The site on this lipocalin-like protein from Breznakibacter xylanolyticus mixes aromatic and aliphatic side chains with many acidic ones. A nanobody against it had to cover the nonpolar surface without leaving nearby carboxylates buried and unpaired. All structures here were modeled, and every statement about binding is a prediction from those models, not a measurement.

Target: MMKTIKMFGLLLMATLVFASCSKDDDDDAADVAGTKWETTYFYSYTKEGEYEDTDEYKTPTELKNEGEYEIIEFKSNKDFYIDNEKLGTWSQAGSTISVTIVYEGETIKKSFQISGNSITFNRDDSNKDTVYTETVIYTKMN

Starting nanobody: QVQLVESGGGLVQVGGSLRLSCVVSGSVASEKSIGWYRQAPGKRREMVADIIGKSLIRYAGSVKGRFTISRDNAKKTSYLQMNNVKPEDTGVYYCRLDAWVNYWGQGTQVTVSS

Backbone model:
Amino acid sequence: MMKTIKMFGLLLMATLVFASCSKDDDDDAADVAGTKWETTYFYSYTKEGEYEDTDEYKTPTELKNEGEYEIIEFKSNKDFYIDNEKLGTWSQAGSTISVTIVYEGETIKKSFQISGNSITFNRDDSNKDTVYTETVIYTKMN
Amino acid sequence: QVQLVESGGGLVQVGGSLRLSCVVSGSVASEKSIGWYRQAPGKRREMVADIIGKSLIRYAGSVKGRFTISRDNAKKTSYLQMNNVKPEDTGVYYCRLDAWVNYWGQGTQVTVSS
């Protein structure tokens, strides 16, 4: 049902990104140091029992109204910022960007995939009762 | 830095009402849910009410029909309306924001007296 569609969508996006990056040229893993990126796409899927919903926002107005718009920044000194506030640190290995956050003694790590002027974040935070997945795409700012 | 600040706790008589507020400040990435947990002395912290995604609301069985969770995204605030409170509702109430990081507030004490 909707969960199956999301999983196919996530696989398609990942496949397209990797296929595009893996084939070509000198910039298939562009260095993000010193760059800023803004949210341009949000998608989520939520299911629990009979409740099932999807949310998809593709315009700045929708993203801002729903609280899903943000600017992420990869500082040259390896600091990671969201909306001008430091949240953690980043590193990059090819098309994978890793962000590390330390909060109250806990270390949290998140991964992004970069392809061209897009960075993709996927989250699957489902448990035995609730399915929750999301996809966020950021576009490089000038 | 994300901060969650609860307010509205205090002393309330059995059968009474109290409204808790949680103000979120700072930049939050990838918010899945915002909700309320509580901890009584000698017990583990337990979920009270949760908003998952945009509109899925869950309540603990012990508070369903008596408590109502809501949010105001413009004010970055979550509310817990507690009606018909009982002695077992006594405890420290924590706001939780489940995002990239699980953020917790410092808590606000609710004490139900007869």

Residues are numbered sequentially along each chain, not by an antibody scheme. Each round made substitutions in the nanobody template, the best design up to that point.

## Round 1

K32Y and W100L were combined. In CDR1, Lys32 had formed a salt bridge with target Asp125, while Trp100 in CDR3 lay against target Phe80, Ile101, Phe112 and Phe121. The variant ranked far lower. It could not be placed reliably on the target, so the loss of charge and of aromatic bulk both remained possible causes.

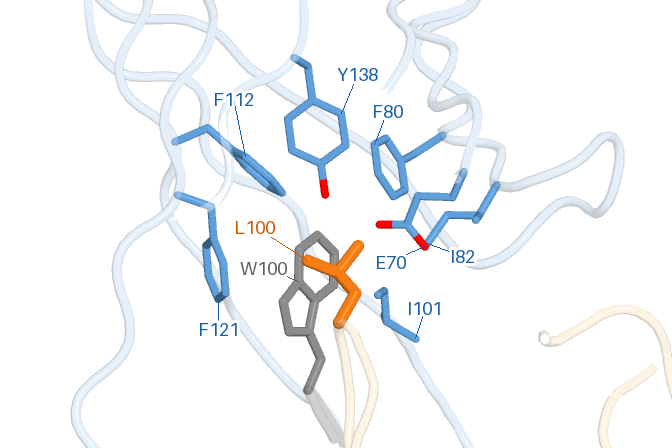
W100L is shown near target Phe80, Ile101, Phe112 and Phe121, with the old side chain gray, the new one orange and target residues blue. Here and below, any dashes link polar atoms that lie close in one sampled model; a bond that most other predictions lack is treated as absent in the text.

## Round 2

K32E reversed the charge facing target Asp125, and L56R replaced a CDR2 leucine resting on target Thr46, Glu48 and Tyr51. Predicted affinity decreased. In a shifted pose, Arg56 paired with target Glu48, but Glu32 lay beside target Glu66, where repulsion may have outweighed that gain.

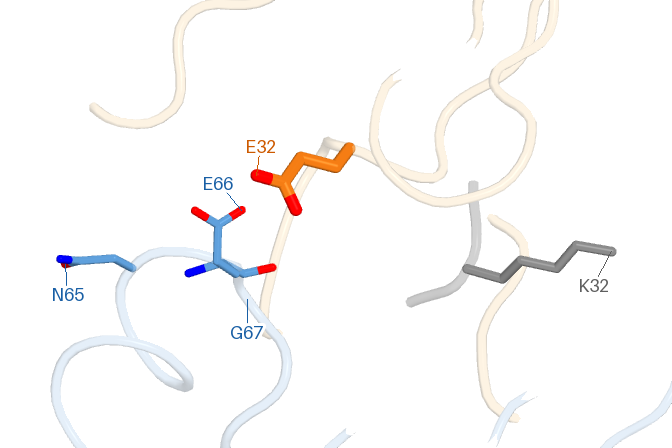
K32E is shown near target Asn65, Glu66 and Gly67, with the old binder overlaid on the new pose.

## Round 3

A29V enlarged a CDR1 residue that only grazed target Glu70 and Ile82. Computed binding went down. Val29 packed against Ile82, but binder Ser27 lost its hold on that residue, suggesting that the added bulk displaced an existing contact.

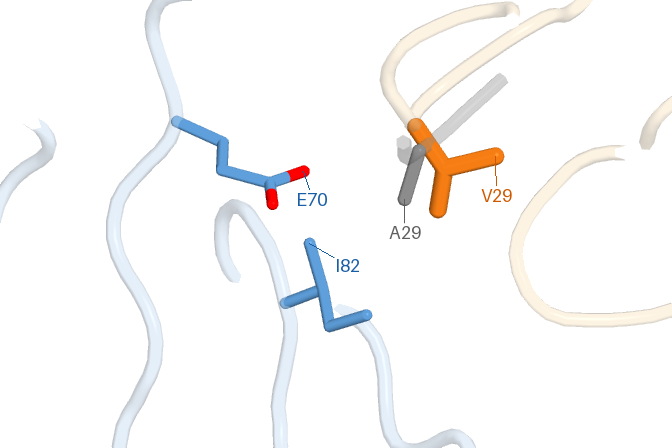
A29V is shown near target Glu70 and Ile82, with the old binder overlaid on the new pose.

## Round 4

Y103R replaced the CDR3 tyrosine that lay against the target's own Tyr103. This design ranked lower. Arg103 kept that contact and paired with target Glu85, but binder Ser27 and Ser30 lost hydrogen bonds to target Ile82 and Arg123. The salt bridge apparently did not compensate.

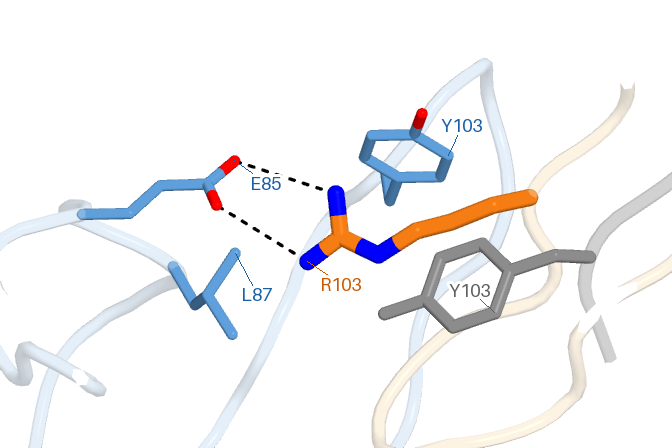
Y103R is shown near target Glu85, Leu87 and Tyr103.

## Round 5

S27G and S55P removed serines that hydrogen-bonded to the target's Ile82 backbone and Tyr51, respectively. The pair decreased predicted affinity. The Gly27 backbone bonded to target Glu85, while Pro55 merely packed against Tyr51. Either lost hydroxyl could have mattered.

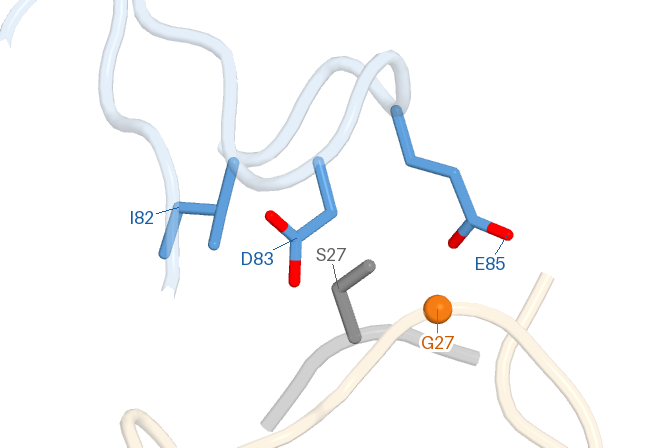
S27G is shown near target Ile82, Asp83 and Glu85.

## Round 6

I52V shortened a CDR2 residue in marginal contact with target Thr46 and Thr130. Computed binding went up, and the variant became the template. The pose shifted, bringing Val52 against target Tyr132 and binder Lys32 into salt bridges with target Glu68 and Glu134. The smaller side chain probably allowed a more favorable seating.

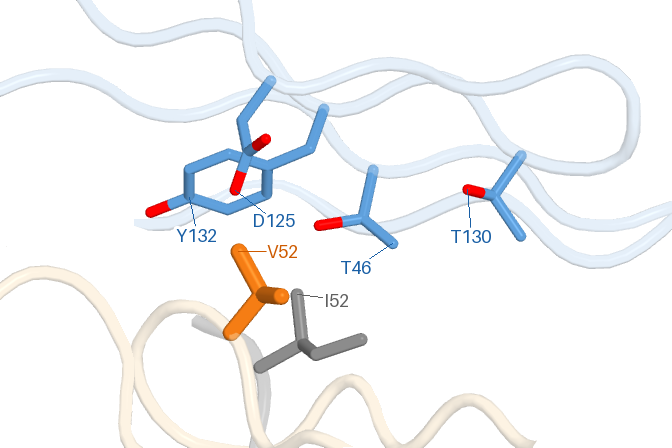
I52V is shown near target Thr46, Asp125, Thr130 and Tyr132.

## Round 7

L56H was combined with V101L. Leu56 now rested on target Thr46, Thr130 and Tyr132, and Val101 on target Ile101, Tyr103 and Ile108. Predicted affinity decreased sharply. Leu101 kept the same partners, whereas His56 traded Thr130 and Tyr132 for Tyr51. That trade may have been costly, though neither substitution was isolated.

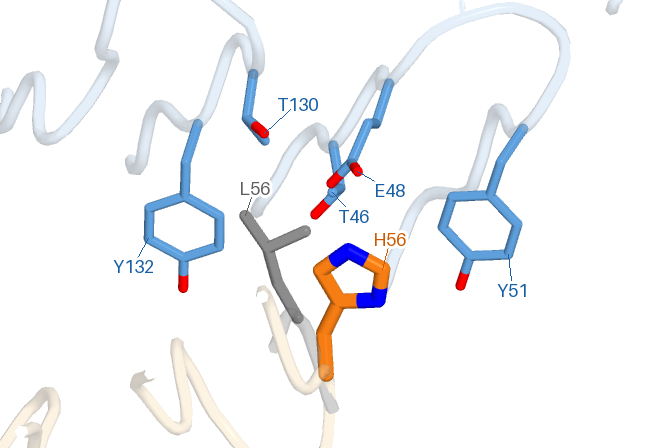
L56H is shown near target Thr46, Tyr51, Thr130 and Tyr132.

## Round 8

L56D altered the same leucine, and N102D changed a CDR3 residue that brushed target Tyr103 and Glu106. The result ranked far below the template. Asp56 hydrogen-bonded to target Thr46 and Tyr51 but approached target Asp53, while Asp102 made little contact. Added negative charge probably suited this acidic surface poorly.

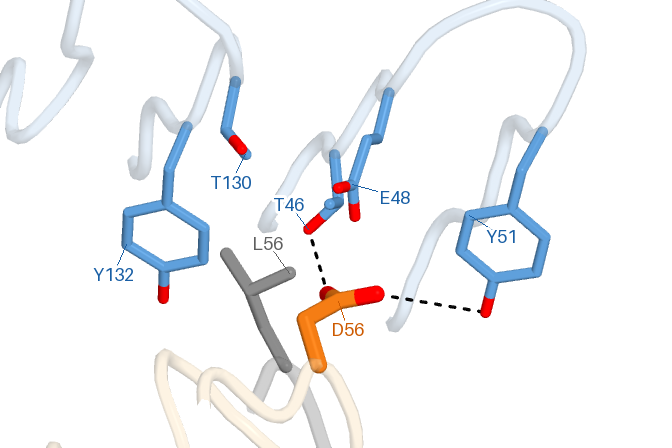
L56D is shown near target Thr46, Glu48, Tyr51 and Tyr132.

## Round 9

G53W enlarged a CDR2 glycine just within reach of target Tyr132, and Y103L removed the ring lying against target Tyr103. Computed binding went down steeply. No dependable pose emerged, so contacts could not explain the loss.

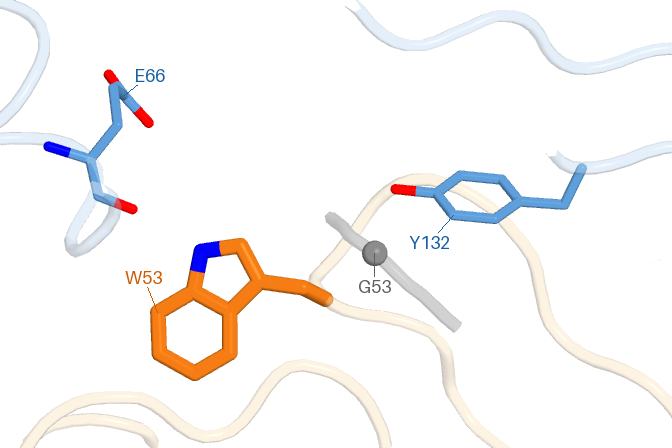
G53W is shown near target Glu66 and Tyr132, with the variant overlaid on the earlier pose.

## Round 10

L56V alone shortened the leucine on target Thr46, Thr130 and Tyr132. Predicted affinity decreased. Val56 touched Thr46 and Tyr51 but neither Thr130 nor Tyr132. Since valine is also nonpolar, leucine's length and shape seemed to matter.

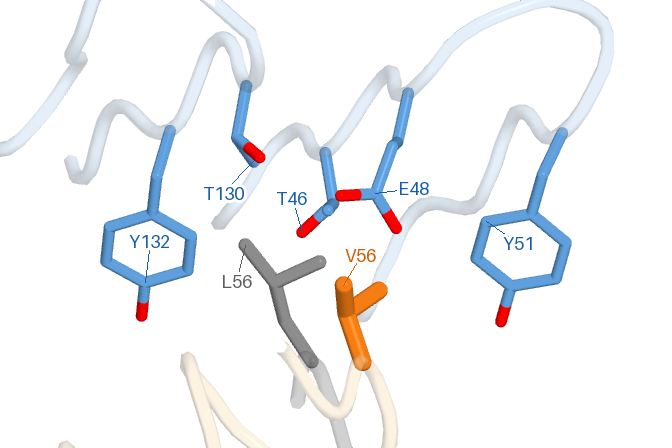
L56V is shown near target Thr46, Tyr51, Thr130 and Tyr132.

## Round 11

K54I replaced a CDR2 lysine that held target Glu66 through a salt bridge and a backbone hydrogen bond. The variant ranked much lower. Ile54 only packed against target Asp55, and binder Arg58 lost its pairing with target Asp125. This acidic patch evidently favored a cation.

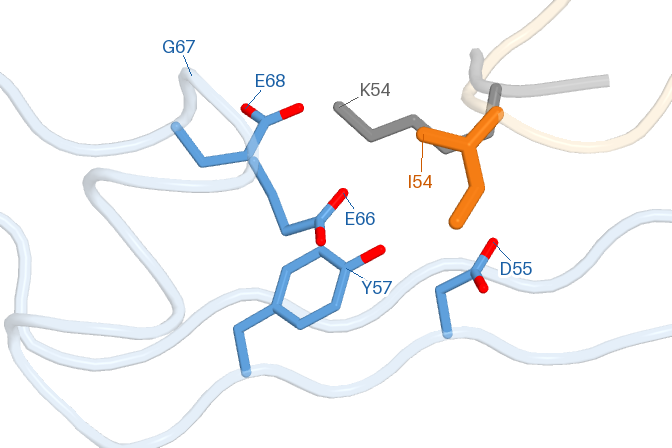
K54I is shown near target Asp55, Tyr57, Glu66 and Glu68.

## Round 12

S30H enlarged a CDR1 serine that by now scarcely reached target Gly67, Glu68 and Glu70. Predicted affinity increased, and the substitution joined I52V in the template. In a shifted pose, His30 hydrogen-bonded to target Glu70, Glu134 and Tyr138, packed against Phe121 and Val136, and bonded through its backbone to Glu68 and Arg123. Imidazole, both flat and polar, probably suited this mixed pocket.

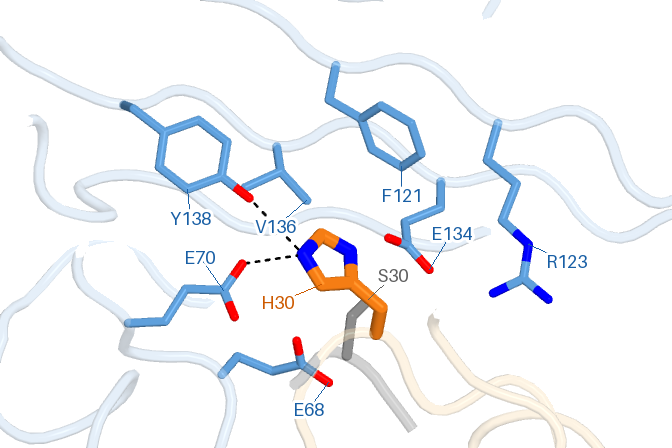
S30H is shown near target Glu70, Phe121, Glu134, Val136 and Tyr138, with the old binder overlaid on the new pose.

## Round 13

A29P changed the alanine now resting on target Glu68 and Glu70, and Y103W enlarged the ring against target Tyr103. Computed binding went down substantially. Trp103 kept its partner, but the pose shifted, Pro29 moved to target Ile82, and His30 lost its backbone hydrogen bonds. Like valine earlier, proline may have misaligned CDR1, although tryptophan could have contributed.

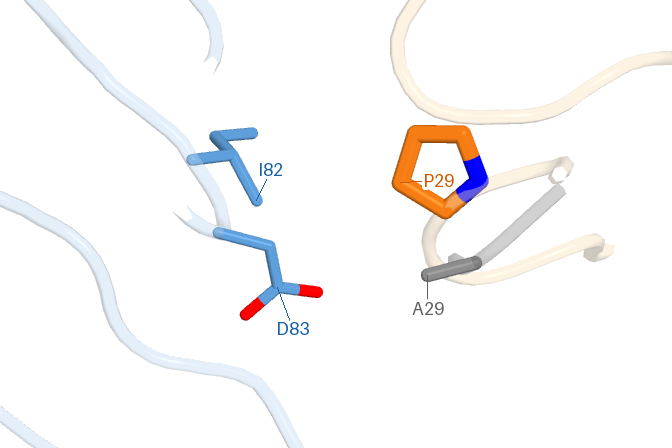
A29P is shown near target Ile82 and Asp83, with the old binder overlaid on the new pose.

## Round 14

K54Q and S55M replaced the lysine then lying against target Asp53 and Asp55 and the serine hydrogen-bonded to target Tyr51. A large decrease in predicted affinity followed. Both new residues made only glancing contact, and binder Leu56 lost its backbone bond to Tyr51, suggesting that CDR2 had loosened.

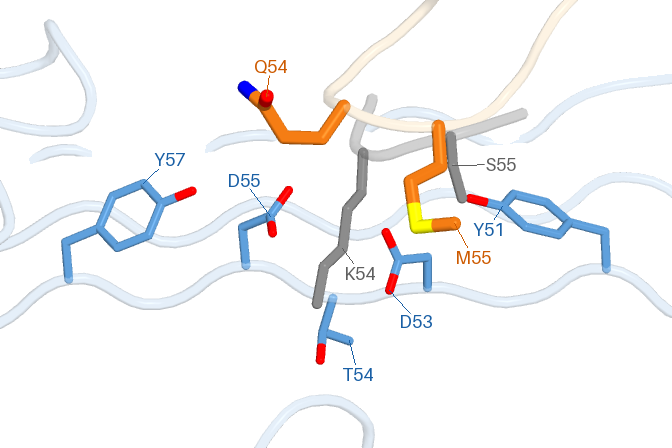
K54Q and S55M are shown near target Tyr51, Asp53, Asp55 and Tyr57.

## Round 15

K32S removed the lysine that paired with target Asp125 and lay against Tyr132. The design ranked below the template. Ser32 still touched Tyr132 and hydrogen-bonded to target Arg123 and Asp125, but neutral bonds apparently could not replace the salt bridge.

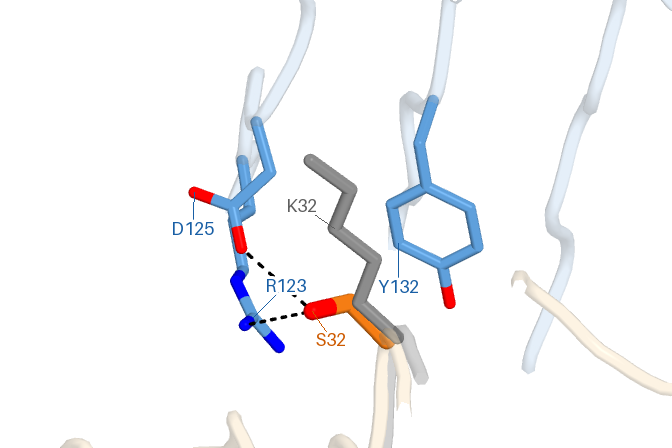
K32S is shown near target Arg123, Asp125 and Tyr132.

## Round 16

S55A removed the hydroxyl bonded to target Tyr51, and Y103S the ring against target Tyr103. Together they drove computed binding far down. The pose shifted, and both smaller residues nearly lost touch with their tyrosines. Either lost contact might have been responsible.

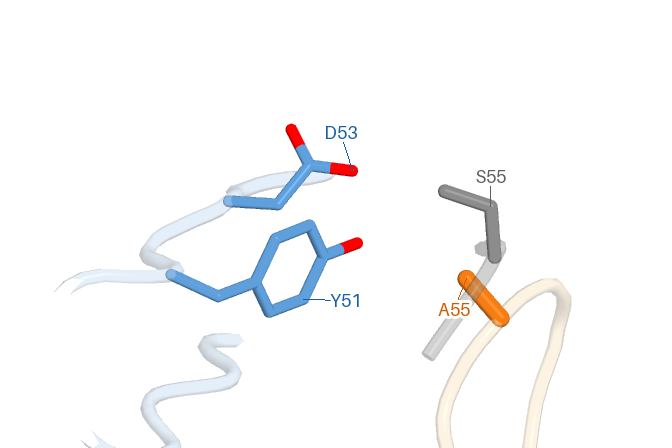
S55A is shown near target Tyr51 and Asp53.

## Round 17

E31M replaced a CDR1 glutamate whose backbone bonded to target Tyr132, and G53R a glycine that grazed target Thr46 and Asp55. The variant ranked higher and became the template. Met31 packed against target Gly67 and bonded through its backbone to Glu68. Arg53 formed salt bridges with target Glu68 and Glu134, hydrogen-bonded to Tyr132 and lay against Phe42, despite the nearby like charge of target Arg123. Removing an acid and adding a base both plausibly helped, but their effects were not separated.

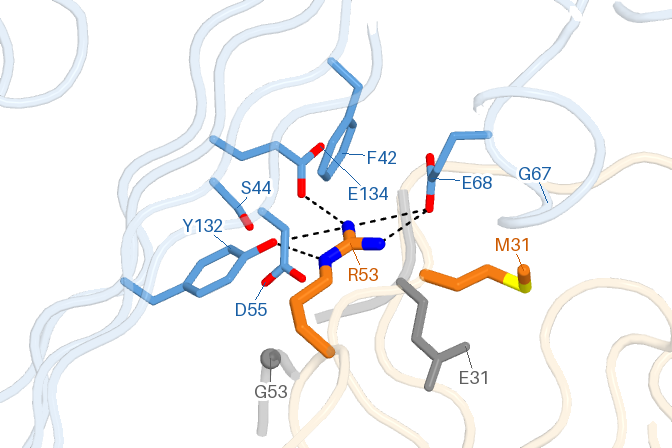
G53R and E31M are shown near target Phe42, Gly67, Glu68, Tyr132 and Glu134.

## The final design

The best design carried S30H, E31M, I52V and G53R. It ranked far higher than the starting nanobody, and its interface was modeled with confidence.

Final nanobody: QVQLVESGGGLVQVGGSLRLSCVVSGSVAHMKSIGWYRQAPGKRREMVADIVRKSLIRYAGSVKGRFTISRDNAKKTSYLQMNNVKPEDTGVYYCRLDAWVNYWGQGTQVTVSS

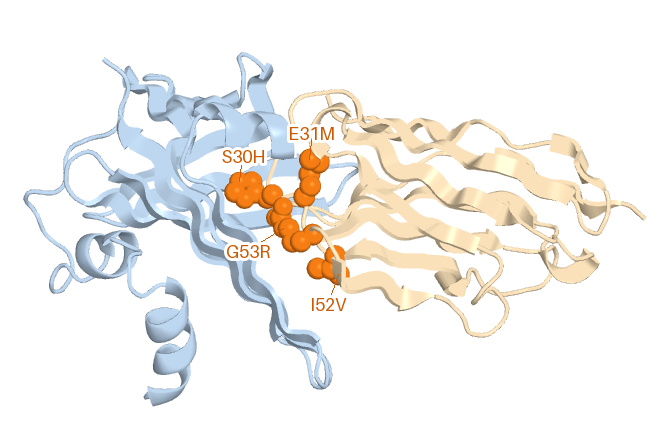
The final complex is shown with the target pale blue, the binder pale orange and the side chains that differ from the start as orange spheres.

## What the target wants

The predictions favored cations facing the target's carboxylates: binder Lys32 at Asp125, Lys54 at Glu66 and, with Met31 also present, Arg53 at Glu68 and Glu134. They favored histidine at binder position 30, combining hydrogen bonds with ring packing, alongside small residues at 29 and 52 and leucine at 56.

Binder Trp100 and Val101 covered the hydrophobic patch, Ser55 hydrogen-bonded to target Tyr51, and binder Tyr103 lay against target Tyr103. Keeping them appeared preferable, though only position 103 was changed alone.

The models argued against adding acidic residues, removing the paired lysines or enlarging Ala29. Positive charge alone was not enough, since Y103R gained a salt bridge yet ranked lower. Growth was favored where a loosely engaged position, such as 30 or 53, could reach chemically matching partners.